# Side-chain preferences of a two-helix minibinder on a CBS domain-containing protein

## The target site and the starting interface

An aspartate near one end of the site was its most distinctive feature: an acidic side chain beside a largely hydrophobic surface. The target was a CBS domain-containing protein from a Saprospirales bacterium, and the sequence shown may be one domain of it. The binder was a 63-residue minibinder. All structures and binding effects reported here were computed; none was measured.

Target sequence: MYNCASDPVSKIMTSDVICVSPNQTMEEVERVFNENAINHLPVVNENREILGMVSKSDVYKVSYGLSVFHNRYKKVYNQSLFRSLLVSDVMTENVASLSKDKSIGVAIGIFKENLFRALPIVEDKVVVGIVTPIDIISKCVAP

Starting binder sequence: MRRRRRRLRRRRRRRRRILDKFEKDFREILKNNGEGDNDDDVKKLLKPLKLHLAQFLANHDFN

Structure prediction before any mutation:
């Protein structure tokens, strides 16, 4: 068994991170999730500094609320709702982030203490990557 | 300064913005589909939808 807990998170992080802005609509977020095999989007300002996080489960929460209406206007309702909600209306603020030089062990501790499913990795508040528990499992646990 | 009243006022403004934009977009999409000429009919459609959305926003305080 290989233990990589002392290695930096930058060693296992996803560096090609798709981000969104707080002023974008949830319709745009839904499109990004539909077009990409990802579950989390860091929300950033103009300088790519972390503001929050939005997830595929946030989209499901909005969609679930809509499923209560089963009439011919359901599609018009869904479209209108997703256009009226901004990322800033839905995003999780005050997200934990981690410097790229911090250890995987620190990231593990954060996941164990919190319900976060993804951790933005930063350099001076600028998002440079993202780490998930699956990244740790797939990249640190040897066969 | 009363932090609770500022937070409540901010949440009310956000909710009003969302509901107003929702209604505007709903009416616009209906009109583009060739529907929504009768304002009373559109109001009857919107009333339960706006109530549901308002309840959803109240129960899912994202901030």
């Amino acid at each position: 068994m290989y233990n990589c807990a002392s290695d930096p998170v930058s060693k296992i992080m996803t560096s090609d991170v798709i981000c969104v802005s707080p002023n974008q609509t949830m319709e745009e977020v839904e499109r990004v999730f539909n077009e990409n095999a990802i579950n989390h989007l860091p929300v950033v300002n103009e300088n790519r500094e972390i503001l929050g996080m939005v997830s595929k489960s946030d989209v499901y929460k909005v969609s679930y609320g809509l499923s209560v209406f089963h009439n011919r206007y359901k599609k018009v309702y869904n479209q209108s709702l997703f256009r009226s909600l901004l990322v800033s209306d839905v995003m999780t603020e005050n997200v934990a982030s981690l410097s790229k030089d911090k250890s995987i062990g620190v990231a593990i501790g954060i996941f164990k203490e919190n319900l976060f499913r993804a951790l933005p990795i930063v350099e001076d508040k600028v998002v440079v990557g993202i780490v998930t528990p699956i990244d740790i499992i797939s990249k640190c646990v040897a066969p | 300064m009363r932090r609770r009243r500022r937070r409540l006022r901010r949440r009310r403004r956000r909710r009003r913005r969302i509901l107003d934009k929702f209604e505007k977009d709903f009416r616009e999409i209906l009109k583009n589909n060739g529907e929504g000429d009768n304002d009373d009919d559109v109001k009857k459609l919107l009333k339960p939808l706006k109530l549901h959305l308002a309840q959803f926003l109240a129960n899912h305080d994202f901030n």

The aspartate is the target's Asp89. In the starting model, the binder's first helix met it through Arg14, Arg17 and Ile18, and Phe62 in the binder's closing loop also packed there. Further along helix 1, the binder's Phe22, Asp25, Phe26, Ile29 and Leu30 lay over the target's Tyr73, Val76, Tyr77, Gln79, Ser80 and Leu81. Glu35, in the loop between the binder's helices, paired with the target's Arg72 and Tyr73. From helix 2, the binder's Leu45, Leu49, His52, Leu53 and Phe56 covered a surface that included the target's Gly65, Phe69 and Tyr77. This design was the first baseline, and each candidate was compared with the best design so far.

## Helix 1 beside Asp89

Candidate 1 carried R14E, and the modelled interface deteriorated. In the baseline, the side chain of the binder's Arg14 hydrogen-bonded to the backbone of the target's Asp89 and packed against that residue. Glu14 kept no steady target contact, and the binder's Glu35 also lost its hydrogen bond to the target's Tyr73. Like charges offer a probable reason, since the mutation set an acid near an acid. The baseline stood.

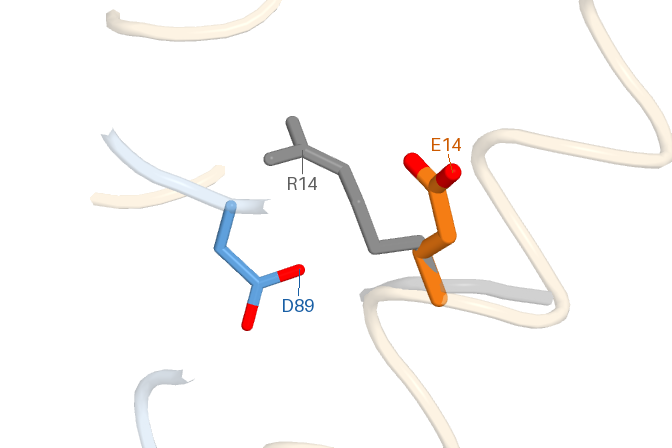
Close-up of R14E, with the old side chain in gray, the new one in orange and the target's Asp89 in blue. These views use one predicted model apiece and draw its polar contacts as dashes; the discussion ignores those that don't recur across predictions.

Candidate 2 carried R17Q, which was predicted to weaken binding. Arg17 of the binder had formed a salt bridge with the target's Asp89, whereas Gln17 held no steady contact. Nearby, the binder's Arg14 exchanged its hydrogen bond to the Asp89 backbone for packing on the target's Leu86, and the backbone of the binder's Phe22 gained a hydrogen bond to Ser84. Glutamine is neutral and cannot replace a salt bridge, which probably contributed. The baseline was retained.

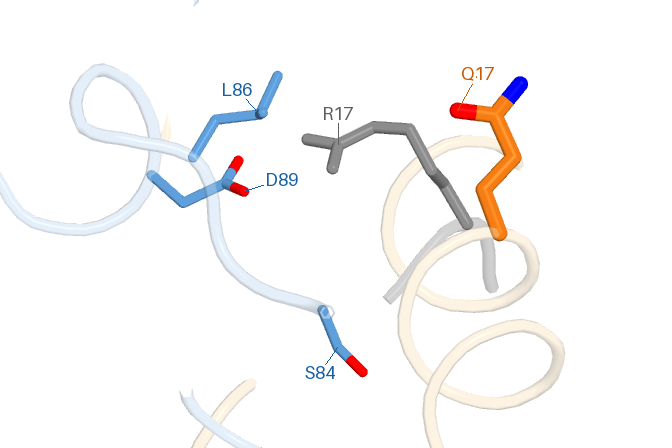
Close-up of R17Q, with the target's Ser84, Leu86 and Asp89.

Candidate 3 carried I18Y, and its predicted effect was strongly negative. The binder's Ile18 had packed on the target's Leu85 and Asp89. With tyrosine, the model gave no reliable placement of the binder, so no new contacts could be read. The larger, more polar side chain may have been hard to accommodate, but the model did not show how. The baseline did not change.

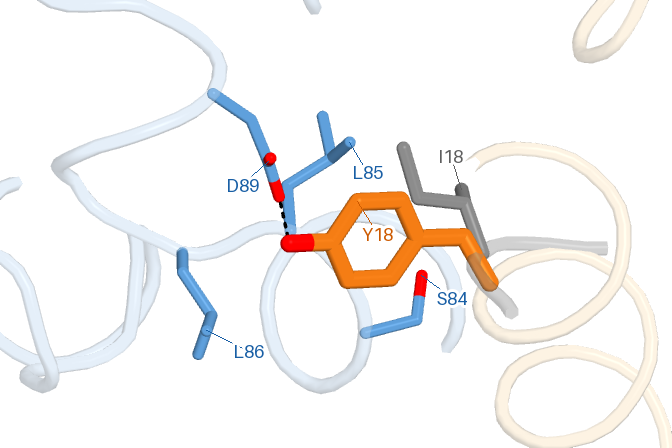
Close-up of I18Y, with the target's Ser84, Leu85, Leu86 and Asp89.

## The binder's loops at Arg72, Tyr73 and Val90

Candidate 4 carried E35F and was predicted to destabilize the complex. The binder's Glu35 had made a salt bridge with the target's Arg72 and a hydrogen bond to Tyr73; Phe35 only packed on Tyr73. A nonpolar ring may be a poor neighbour for the charged Arg72. The mutation was not carried forward.

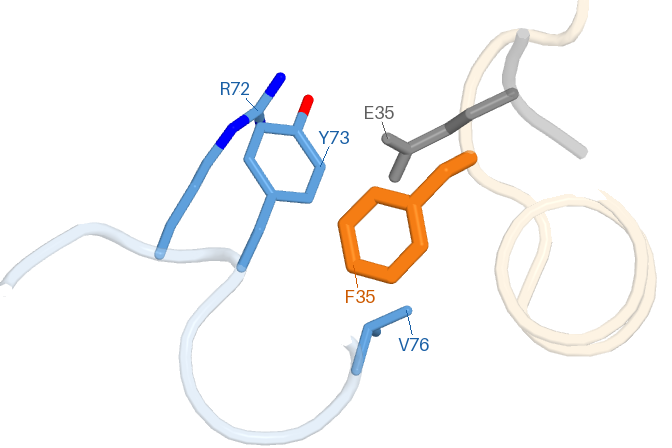
Close-up of E35F, with the target's Arg72, Tyr73 and Val76.

Candidate 5 carried F62V, and predicted affinity decreased. Phe62, next to the binder's last residue, had packed on the target's Asp89 and Val90. Val62 made no steady contact with either. Valine is much smaller than phenylalanine, so lost reach and surface are a plausible cause. The starting design remained the baseline.

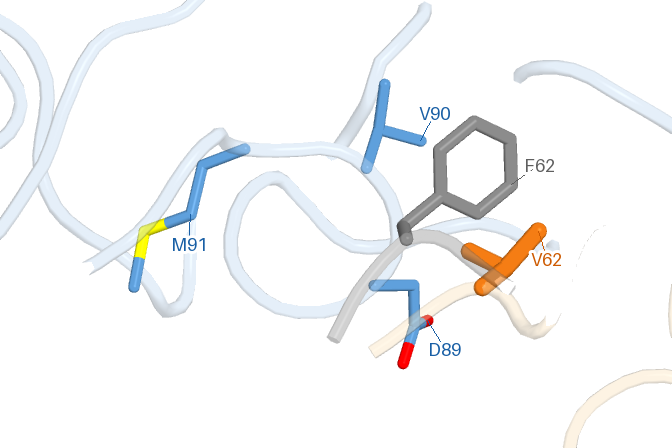
Close-up of F62V, with the target's Asp89, Val90 and Met91.

Candidate 6 returned to the first loop with E35Q, and the modelled interface was essentially unchanged. Gln35 lost both the salt bridge with the target's Arg72 and the hydrogen bond to Tyr73, keeping only a slight touch on Tyr73. The binder's His52 also stopped packing on Val68. Losing Glu35's polar contacts therefore did not by itself account for the poorer prediction with phenylalanine. Glutamine at least stayed polar. With no gain, the baseline was kept.

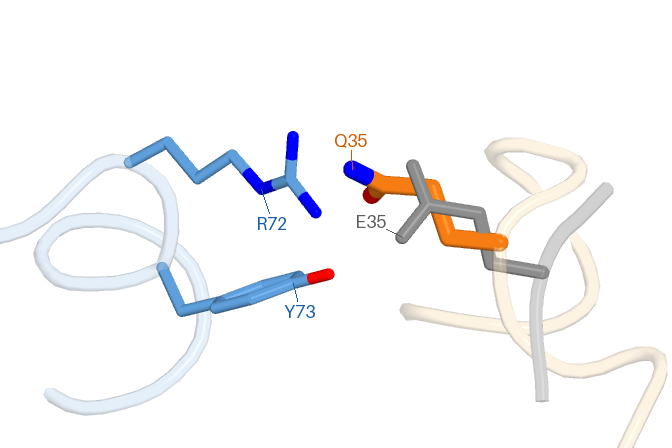
Close-up of E35Q, with the target's Arg72 and Tyr73.

## The helix faces around Ser80, Arg83 and Tyr77

Candidate 7 carried D25E, and the modelled interface improved. The binder's Asp25, midway along helix 1, had packed only on the target's Ser80. Glu25 kept that contact, packed on Arg83 and formed a salt bridge with it. Its longer acidic side chain probably reached the basic residue better. Elsewhere, the side chain of the binder's Lys21 gained a hydrogen bond to the Arg83 backbone, Arg17 packed on Leu86, and the backbone of Phe22 hydrogen-bonded to Ser84. In exchange, Ile18 lost its packing on Asp89, and Glu35 lost its contacts with Arg72 and Tyr73. D25E became the new baseline.

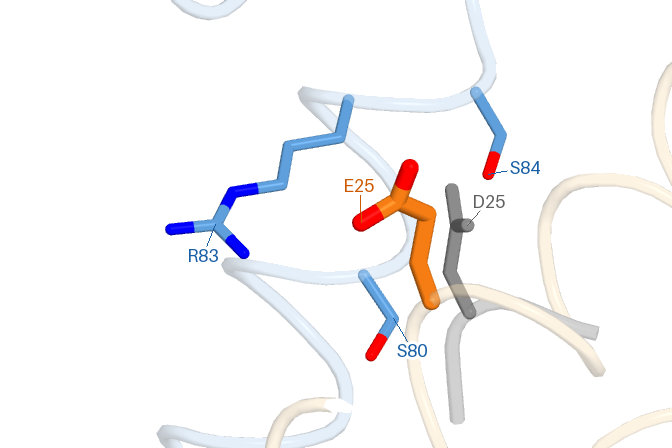
Close-up of D25E, with the target's Ser80, Arg83 and Ser84.

Candidate 8 added L49Y, with no meaningful change in predicted binding. In this baseline, the binder's Leu49 on helix 2 packed on the target's Val68 and Tyr77. Tyr49 kept Tyr77, gave up Val68, packed on Tyr73 and hydrogen-bonded to Asn71. The binder's Glu35 regained its contacts with Arg72 and Tyr73, while Leu30 lost Val76. These extra polar contacts brought no predicted benefit, and the contacts do not explain why. The D25E design remained the baseline.

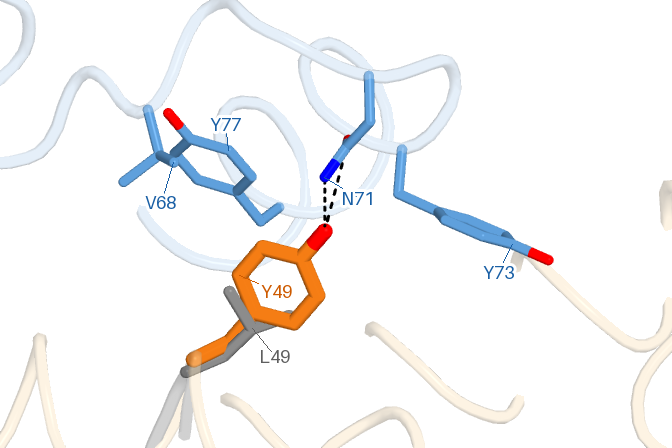
Close-up of L49Y, with the target's Val68, Asn71, Tyr73 and Tyr77.

Candidate 9 carried K21Y, and the predicted effect was negative. The binder's Lys21 had hydrogen-bonded through its side chain to the backbone of the target's Arg83 and packed on Ser84. Tyr21 kept only the Ser84 packing. Contacts from the binder's Arg17 to Leu86, the Phe22 backbone to Ser84 and Leu30 to Val76 also disappeared. A bulky aromatic ring may suit this spot poorly. The mutation was dropped.

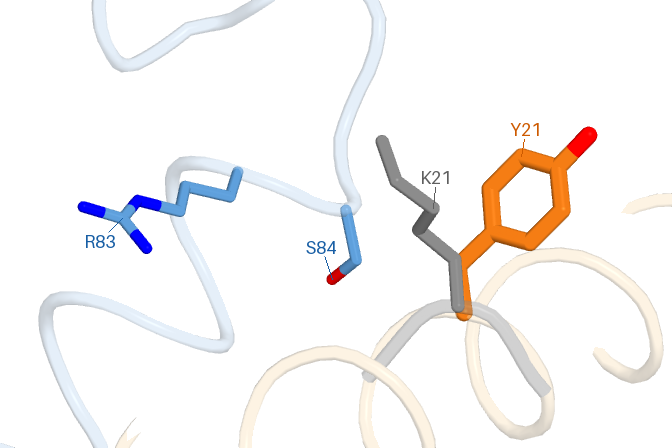
Close-up of K21Y, with the target's Arg83 and Ser84.

Candidate 10 carried H52A, and predicted affinity held steady. On helix 2, the binder's His52 had packed on the target's Leu66 and hydrogen-bonded to Tyr77. Ala52 lost both contacts but packed on Phe69, and the binder's Glu35 regained its salt bridge with Arg72. The small nonpolar side chain still suited a partly hydrophobic surface, which may have offset the loss. The baseline stayed in place.

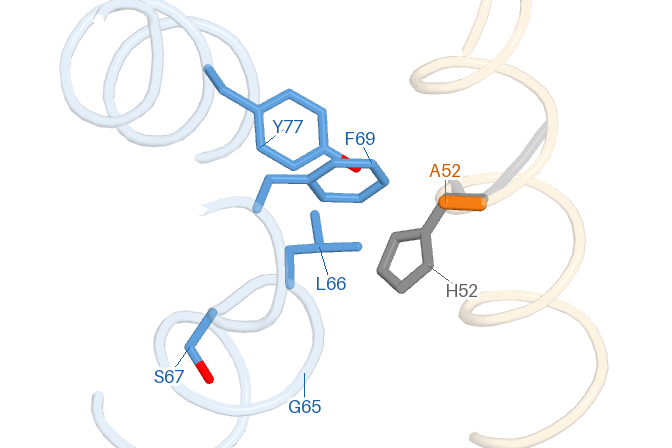
Close-up of H52A, with the target's Gly65, Leu66, Ser67, Phe69 and Tyr77.

## Ile18 and His52 revisited

Candidate 11 carried I18G and was predicted to weaken binding. The binder's Ile18 had packed on the target's Leu85; Gly18 merely grazed Ser84. Glycine has no side chain to cover a hydrophobic neighbour, a likely part of the cost. The binder's Arg14 and Arg17 also lost contacts with Asp89 and Leu86, respectively. On helix 2, the His52 side chain gained a hydrogen bond to the Gly65 backbone, and Phe56 shifted its packing from Gly65 to Val62. The baseline was unaltered.

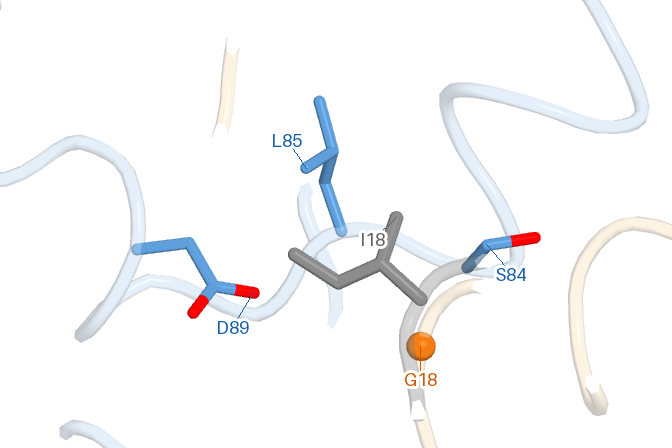
Close-up of I18G, with the target's Ser84, Leu85 and Asp89.

Candidate 12 carried H52N, and the predicted effect was neutral. Asn52 kept the hydrogen bond to the target's Tyr77 but lost the packing on Leu66. Both side chains are polar, which fits the retained hydrogen bond. The baseline was not replaced.

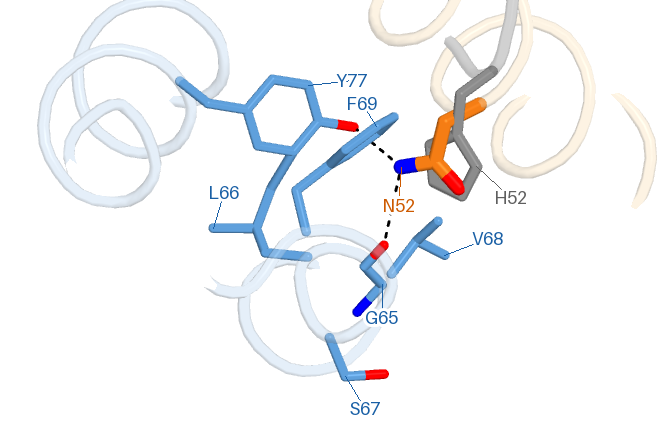
Close-up of H52N, with the target's Gly65, Leu66, Ser67, Val68, Phe69 and Tyr77.

## Lys21, Leu49 and the neighbouring helix positions

Candidate 13 carried K21S, leaving the predicted stability of the complex about level. Ser21 lost the hydrogen bond to the backbone of the target's Arg83, but it packed on Ser84 and hydrogen-bonded to it through both side chain and backbone. The binder's Phe26 gained packing on Tyr73, and Glu35 regained its salt bridge with Arg72. Against that, Arg14 lost its hydrogen bond to Asp89, Leu30 its packing on Val76 and His52 its packing on Leu66. A small polar residue was apparently tolerated here. The D25E design was still the baseline.

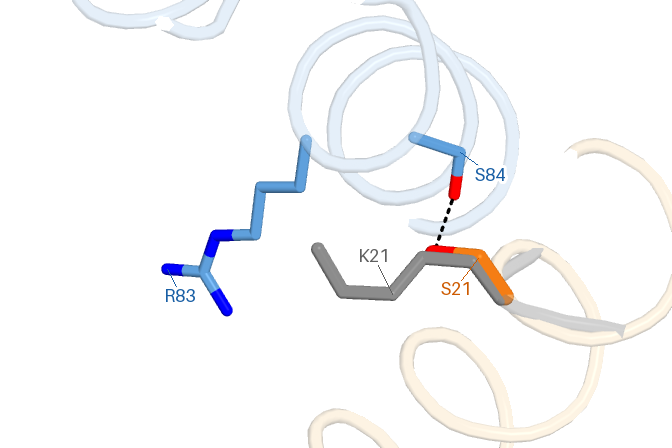
Close-up of K21S, with the target's Arg83 and Ser84.

Candidate 14 carried L49V, which was predicted to strengthen binding. The binder's Leu49 had packed on the target's Val68 and Tyr77; Val49 kept Tyr77 and exchanged Val68 for Leu66 and Phe69. The smaller nonpolar side chain may have fitted this hydrophobic patch better. The binder's Phe22 also reached Leu66, Glu35 paired with Arg72, and the His52 side chain hydrogen-bonded to the Gly65 backbone. Packing by Arg17 on Leu86, Phe26 on Ser80 and Leu30 on Val76 was lost. L49V joined D25E in the new baseline.

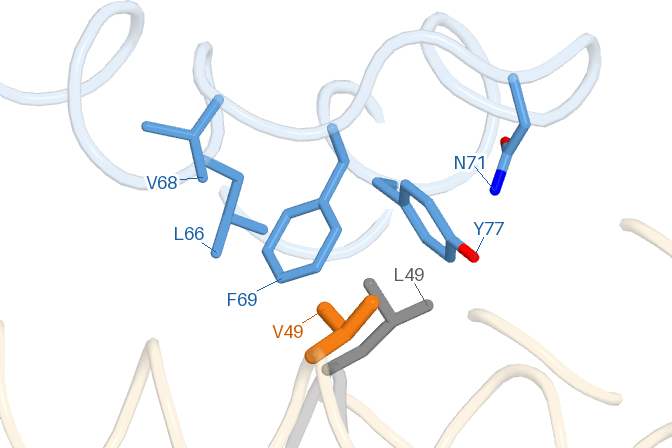
Close-up of L49V, with the target's Leu66, Val68, Phe69, Asn71 and Tyr77.

Candidate 15 carried N33R, and the modelled interface stayed much as it was. The binder's Asn33, near the end of helix 1, made only marginal contact with the target's Val76, and so did Arg33. Added length and positive charge found no new partner, consistent with the flat result. The D25E/L49V design was kept.

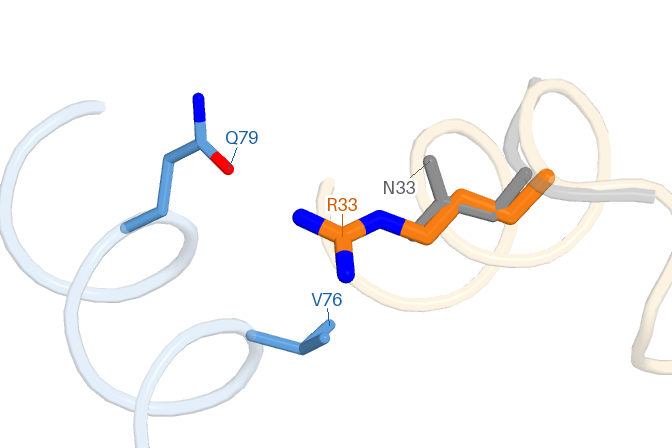
Close-up of N33R, with the target's Val76 and Gln79.

Candidate 16 carried H52S, and predicted binding barely moved. In this baseline, the His52 side chain hydrogen-bonded to the backbone of the target's Gly65 and packed on Val68 and Phe69. Ser52 kept only the Phe69 packing. The contacts alone do not explain why so much could be lost without a clear predicted penalty. The baseline carried on unchanged.

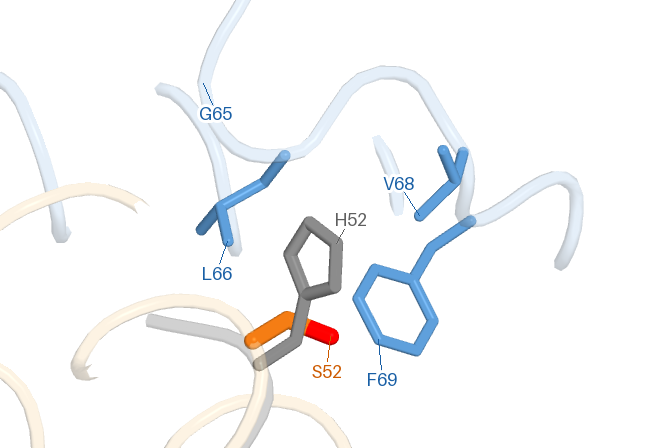
Close-up of H52S, with the target's Gly65, Leu66, Val68 and Phe69.

Candidate 17 carried K21R, and predicted affinity was again similar. Arg21 reproduced both contacts of the binder's Lys21: the side-chain hydrogen bond to the backbone of the target's Arg83 and the packing on Ser84. Both residues are long and positively charged, in keeping with this result. K21R was not adopted.

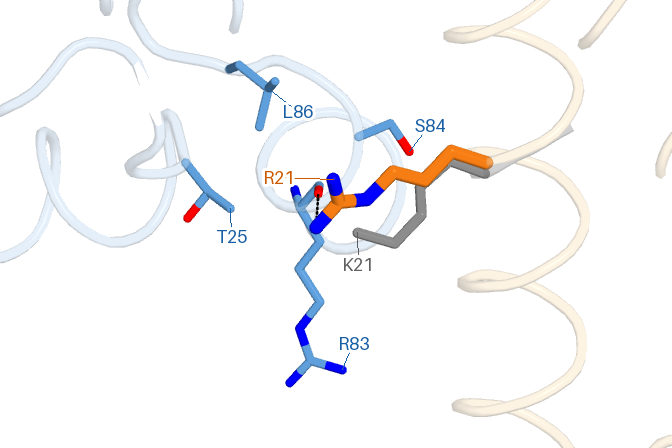
Close-up of K21R, with the target's Thr25, Arg83, Ser84 and Leu86.

## The best design

The best design overall was D25E/L49V, whose predicted binding was far stronger than that of the starting design. Its modelled interface was confident, with the Glu25–Arg83 salt bridge and the Val49 packing both present.

Best binder sequence: MRRRRRRLRRRRRRRRRILDKFEKEFREILKNNGEGDNDDDVKKLLKPVKLHLAQFLANHDFN

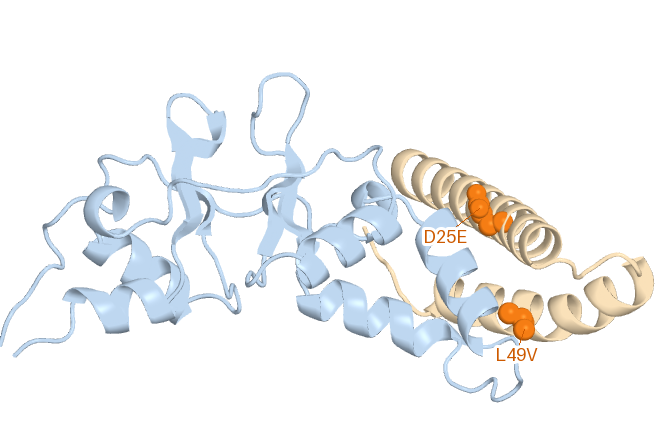
The whole final complex, with the target in pale blue, the binder in pale orange and the side chains that differ from the start as orange spheres.

## What this target wants from a binder

The predictions favor basic side chains at binder positions 14 and 17, facing the target's Asp89: an acid at 14 and a neutral amide at 17 were both unfavorable. Position 18 favors isoleucine, a mid-sized hydrophobic residue beside Leu85; tyrosine was much worse and glycine worse. At position 62, phenylalanine was preferred to the smaller valine near Asp89 and Val90.

Position 25 favors glutamate over aspartate, probably because the longer acid pairs with the target's Arg83. Position 49 favors compact, nonpolar valine against Leu66, Phe69 and Tyr77; leucine and tyrosine were about equal to each other and less favorable.

Other positions appear more forgiving. Position 21 accepted lysine, arginine or serine near Arg83 and Ser84, but not tyrosine. Position 35 tolerated glutamate or glutamine near Arg72, while phenylalanine was unfavorable. Position 52 showed no clear preference among histidine, alanine, asparagine and serine, although serine was tried only alongside Val49. Position 33 gained nothing from arginine.

The main things to avoid are an acid at position 14, loss of the charge at 17, loss of hydrophobic bulk at 18 or 62, and aromatic rings at 18, 21 or 35. A new contact is not a reliable sign of improvement by itself: Tyr49 gained a hydrogen bond without any predicted benefit.